The target was a cyclophilin-type peptidyl-prolyl cis-trans isomerase, an enzyme that speeds rotation about the peptide bond preceding proline. Its site combined a hydrophobic, largely aromatic patch with polar and charged side chains on the neighboring strands and loops.

Target sequence: MLKRVAIVLGGLLISAHALANTMVEMKTNLGNIEIELYNNKAPISAKNFESYVKNNFYNGTIFHRVIPNFMIQGGGFETNMKEKATAAPIKNEASNGLANTRGTLAMARTSNPDSATSQFFINVADNNFLNASRTDAGYAVFGKVIKGMDVVDKIANVPTSTYGMHQNVPKQPVKIISVQIKSINTAK

Starting minibinder, 67 residues: MSLSEEEKEKVIKIVKFRIYMSLDPGFKKNPKEYYEKNGAFRKTIEIAKSLLTPEEFKKLLKELGLE

All structures and binding outcomes described here were computed rather than measured. Each variant was compared with its parent sequence, the best design up to that point.

The first variant changed Val11 to Ile, Tyr34 to Glu and Glu63 to Lys. Val11, in helix 1, had rested on target Phe129, Tyr34 had hydrogen-bonded to target Ser111, and Glu63 had grazed target Met165. The variant ranked lower. No reliable pose emerged, so the contacts offered no explanation.

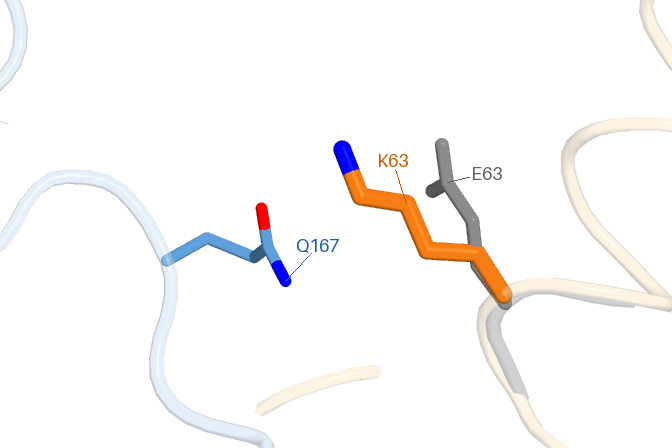
Glu63 to Lys, overlaid on the parent's pose near target Gln167, with the old side chain gray, the new one orange and target residues blue. In every panel, a dashed line is a polar contact in that particular model; the description keeps to bonds found in a majority of the models.

In the loop after helix 1, Tyr20 to Arg, Ser22 to Pro and Leu23 to Asp replaced residues that together contacted target Arg65, Gln167, Thr110 and His166. Computed binding went down. The binder's placement became uncertain, possibly because proline restricted the loop or Arg20 repelled target Arg65.

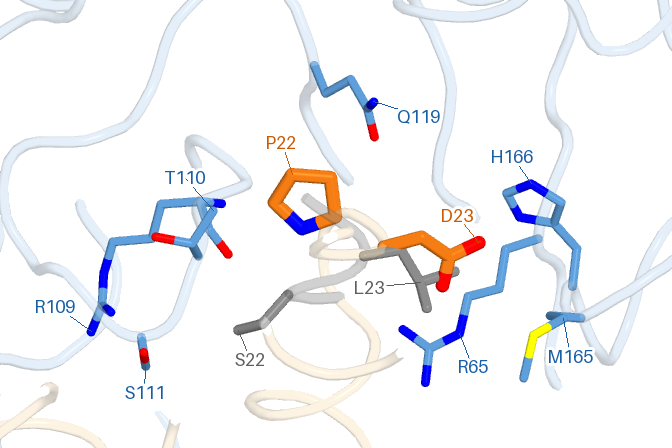
Ser22 to Pro and Leu23 to Asp, with target Arg65, Thr110 and His166.

Next came Arg18 to His, Leu23 to Ala and Phe27 to Trp. Arg18 had formed a salt bridge with target Asp136, while Leu23 and Phe27 lay against target His166 and Met165, respectively. The calculation disfavored the set and gave no dependable pose. Histidine, shorter and mostly neutral, probably could not maintain the bridge.

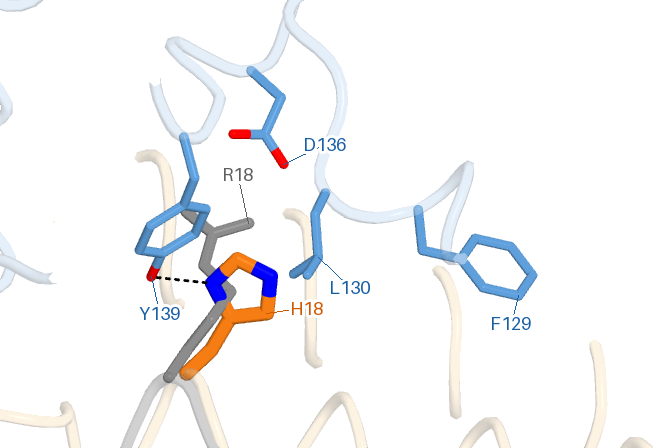
Arg18 to His, with target Phe129, Asp136 and Tyr139.

Another variant combined Lys13 to Ala, Ile14 to Val and Met21 to Asn. Lys13 had touched target Phe70; Ile14, target Phe129 and Leu130; and Met21, target Ala108, Arg109, Phe121 and Tyr139. It ranked higher and became the parent sequence. Ala13 still met target Phe70, Val14 lay against target Phe70 and Phe129, and Asn21 hydrogen-bonded to target Arg65 and Gln73. Arg18 also gained a hydrogen bond to the backbone of target Phe129. Smaller side chains may have seated the helix better, or the amide may have suited its polar neighbors.

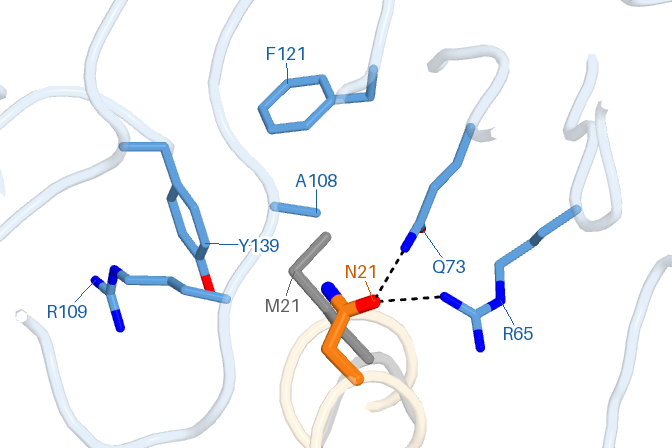
Met21 to Asn, with target Arg65, Gln73, Phe121 and Tyr139.

Leu23 to Glu, alone, altered a loop residue now resting on target Met165. The modelled interaction got weaker. Glu23 kept that contact and hydrogen-bonded to target His166, but the binder shifted and Asn21 lost its bond to target Arg65, perhaps outweighing the gain.

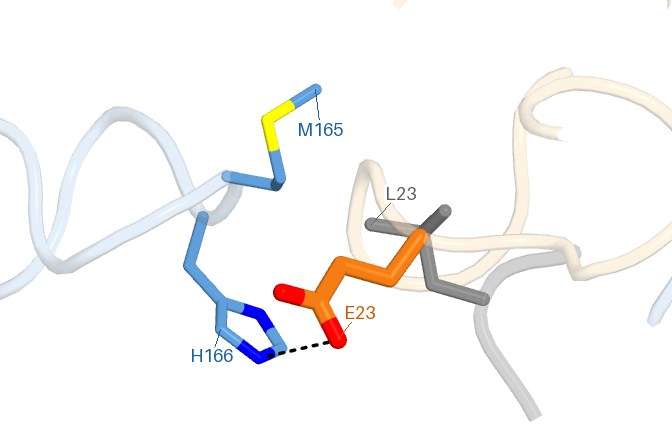
Leu23 to Glu, with target Met165 and His166.

Val14 to Ile, Phe17 to Lys and Glu63 to Asp followed. Phe17, in helix 1, had nestled among target Phe70, Met71, Phe121, Leu130 and Tyr139, with Val14 alongside and Glu63 at the fringe of the interface. Computed binding fell sharply, leaving no credible pose. Putting a charge into that hydrophobic pocket was the likeliest cause.

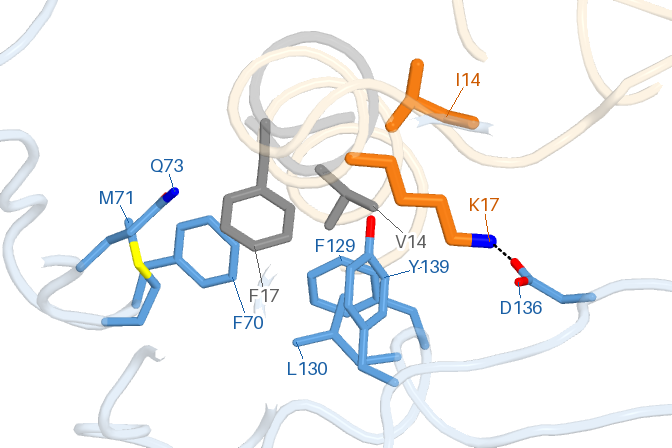
Phe17 to Lys and Val14 to Ile, with target Phe70, Met71, Phe129 and Tyr139.

Gly26 to Glu changed a helix 2 residue with no consistent target contact. The calculation favored it, and it was kept. Glu26 had no steady partner either, although binder Lys43 gained a hydrogen bond to the backbone of target Thr135. The benefit may have been indirect, since glutamate stabilizes helices better than glycine does.

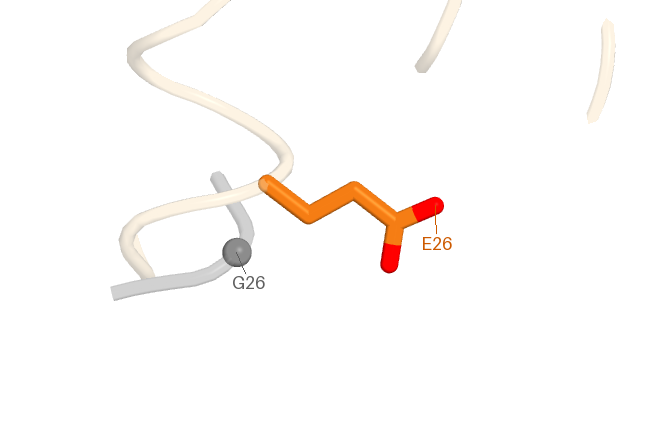
Gly26 to Glu, with no target residue near enough to show.

Tyr34 to Asp replaced a helix 3 ring that only brushed target Thr110 and Ser111. This variant ranked far lower and could not be placed reliably. Such light contacts did not explain the loss; the ring may have supported the binder's own fold.

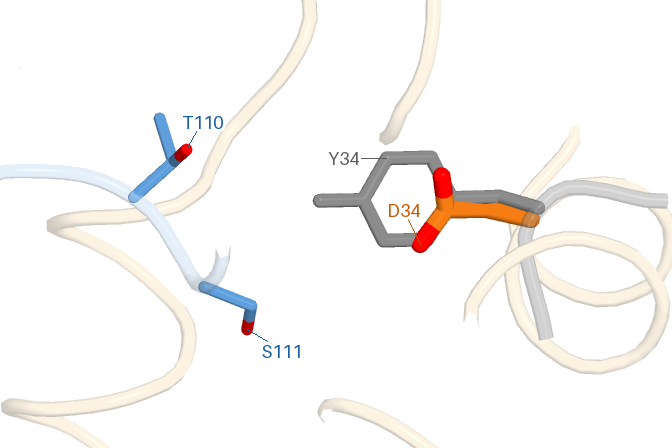
Tyr34 to Asp, overlaid on the parent's pose near target Thr110 and Ser111.

The next substitutions were Tyr20 to Asp, Leu23 to Glu and Leu51 to Lys. Tyr20 had leaned on target Gln167 and Leu23 on target Met165, while Leu51, in helix 4, had no regular target partner. Computed binding went up, and all three were carried forward. In a shifted pose, Asp20 formed a salt bridge with target Arg65, and Asn21 traded its bond to that arginine for contact with target Gln167. Glu23 stayed on target Met165, and Lys51 remained off the interface. Because Glu23 alone had been disfavored, the new charge pair was a plausible, though unproven, source of the gain.

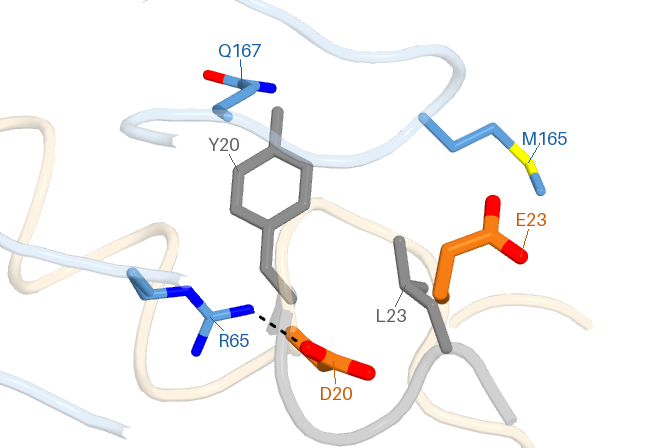
Tyr20 to Asp and Leu23 to Glu, with target Arg65, Met165 and Gln167.

Ser2 to Glu, Ser22 to Gly and Gly39 to Pro involved peripheral residues, of which only Gly39, in helix 4, skimmed target Thr135. The variant ranked higher and became the parent sequence. Its contacts were essentially unchanged and did not account for the gain, though proline may have stiffened the start of that helix.

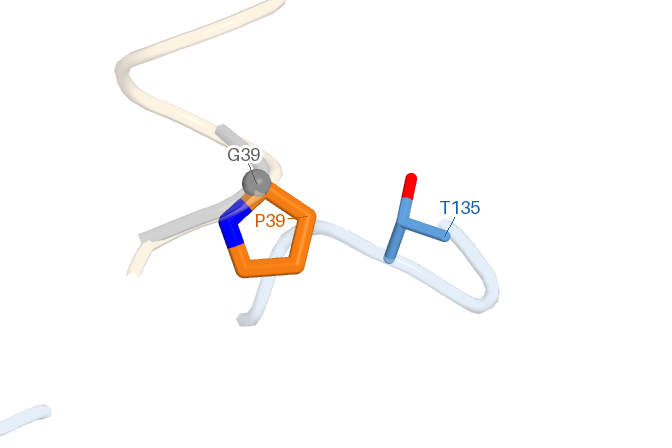
Gly39 to Pro, with target Thr135.

Asp20 to Tyr, Asn21 to Gln and Glu23 to Leu altered the loop residues facing target Arg65, Gln167 and Met165, respectively. The modelled interaction got much weaker. The binder moved, with Tyr20 on target Gln167, Gln21 hydrogen-bonded to target Gln73 and the backbone of target Arg109, and Leu23 just reaching target Thr110. These contacts apparently could not replace the lost salt bridge and two hydrogen bonds lost from helix 1.

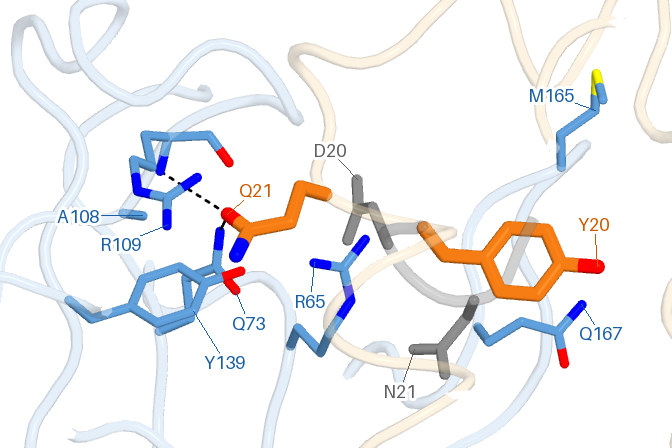
Asn21 to Gln and Asp20 to Tyr, with the parent overlaid on the new pose near target Arg65, Gln73, Arg109 and Gln167.

Then came Glu23 to Lys, Asp24 to Glu and Pro25 to Thr. Glu23 had touched target Met165, Asp24 had hydrogen-bonded to the backbone and side chain of target Ser111, and Pro25 had sat against target Thr110. The calculation strongly disfavored this variant. Lys23 moved to target Thr110, Glu24 merely grazed target Met165, Thr25 disengaged, and Asp20 lost its salt bridge. The loop's fit probably depended on its charge and precise shape.

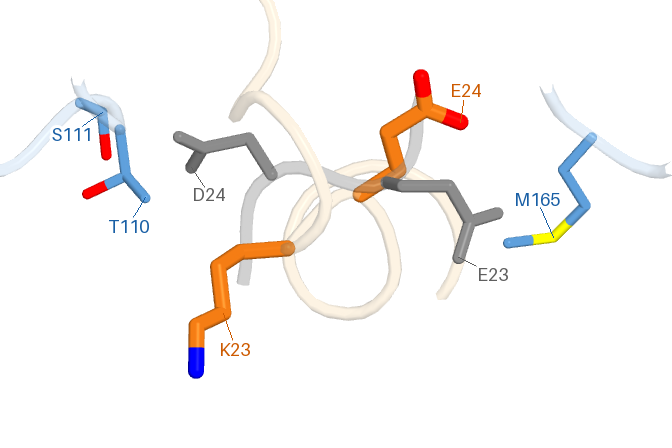
Asp24 to Glu and Glu23 to Lys, with target Thr110, Ser111 and Met165.

Glu23 to Leu, Asp24 to Ile and Ala40 to Met changed the residues meeting target Met165, Ser111 and Asp136, respectively. Computed binding dropped steeply, and the pose was unresolved. Isoleucine's side chain cannot hydrogen-bond as aspartate's did, and methionine may have crowded helix 4 against the target.

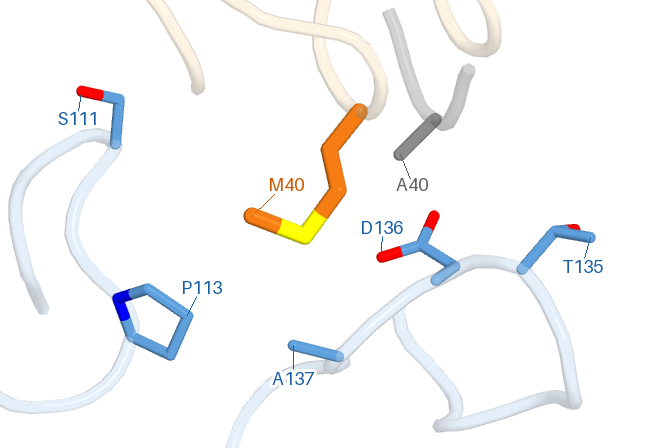
Ala40 to Met, with target Ser111, Thr135 and Asp136.

Lys10 to Ser, Arg18 to Leu and Pro25 to Met were tried together. Lys10 had hydrogen-bonded to the backbone of target Asn69 and lain along target Phe70, Arg18 had held target Phe129 and Asp136, and Pro25 had met target Thr110. The variant ranked far lower, without a trustworthy pose. Removing polar anchors from both sides of helix 1 was a likely reason.

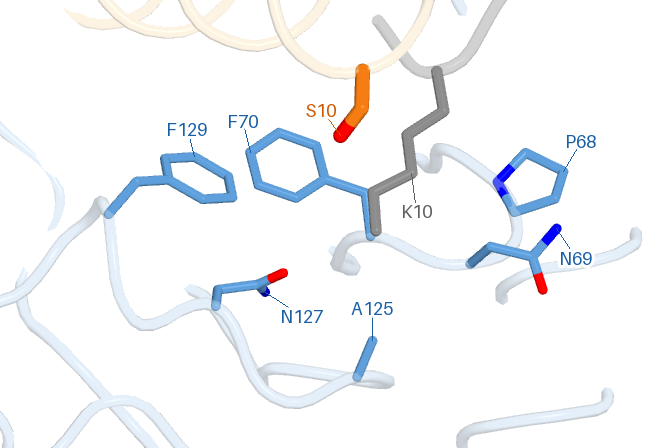
Lys10 to Ser, with target Asn69, Phe70 and Asn127.

Val14 to Leu, Asn21 to Arg and Pro39 to Leu enlarged three side chains. Val14 had contacted target Phe70 and Phe129, Asn21 target Gln167, and Pro39, faintly, target Thr135. The modelled interaction weakened greatly, and no convincing placement was found. Crowding, or repulsion between Arg21 and target Arg65, may have been responsible.

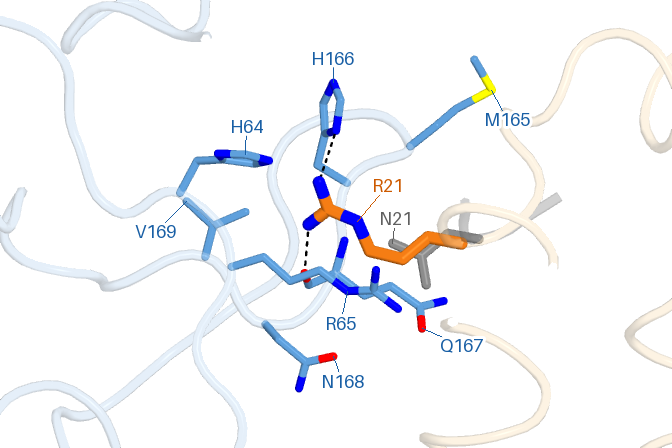
Asn21 to Arg, with target Arg65, His166 and Gln167.

Glu6 to Asp, Phe17 to His and Ala40 to Leu replaced, in turn, a hydrogen-bond partner of target Asn69, the ring in the hydrophobic pocket and a neighbor of target Asp136. Computed binding went down. Asp6 lost its contact, while Leu40 stayed on target Asp136. His17 remained in the pocket and hydrogen-bonded to target Arg65, but no longer reached target Leu130, and Asp20 lost its salt bridge. The smaller, polar ring perhaps filled the pocket less well and competed for the arginine.

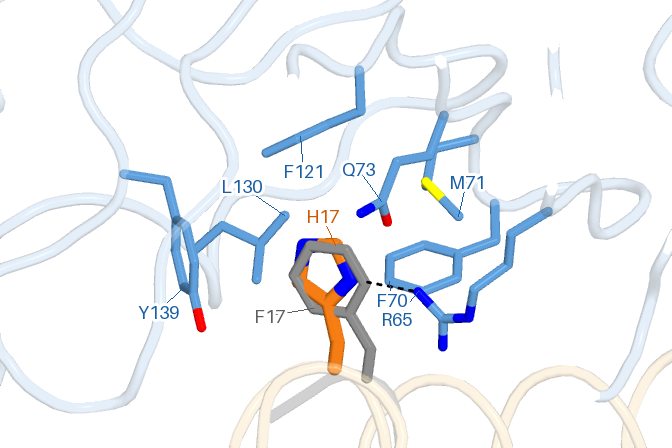
Phe17 to His, with target Arg65, Phe70, Phe121 and Leu130.

The best design was therefore the one that added Ser2 to Glu, Ser22 to Gly and Gly39 to Pro to the retained Ala13, Val14, Asp20, Asn21, Glu23, Glu26 and Lys51. It ranked far higher than the start, with a confidently predicted interface.

Final sequence: MELSEEEKEKVIAVVKFRIDNGEDPEFKKNPKEYYEKNPAFRKTIEIAKSKLTPEEFKKLLKELGLE

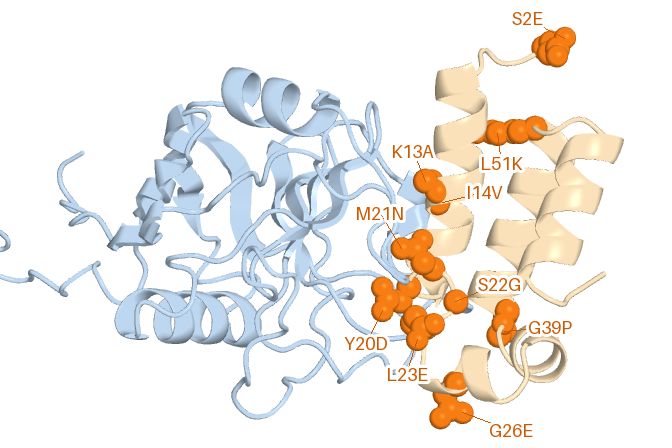
The final complex, with the target pale blue, the binder pale orange and side chains that differ from the start as orange spheres.

Overall, the predictions favored a helix presenting Phe17 to the target's hydrophobic pocket, with small nonpolar residues at binder positions 13 and 14. Long basic side chains flanked this core, Lys10 reaching target Asn69 and Arg18 pairing with target Asp136. In the following loop they favored short polar residues: Asp20 for target Arg65, Asn21 beside target Gln167 and Asp24 for target Ser111. Pro25, Glu26, Tyr34 and a small residue at position 40 completed the preferred arrangement.

The calculation disfavored variants that put polar or charged residues at position 17, replaced Arg18 or Asp24, enlarged Asn21 or Ala40, or made position 34 acidic. Most of these substitutions came in groups, so their individual effects remained inferences.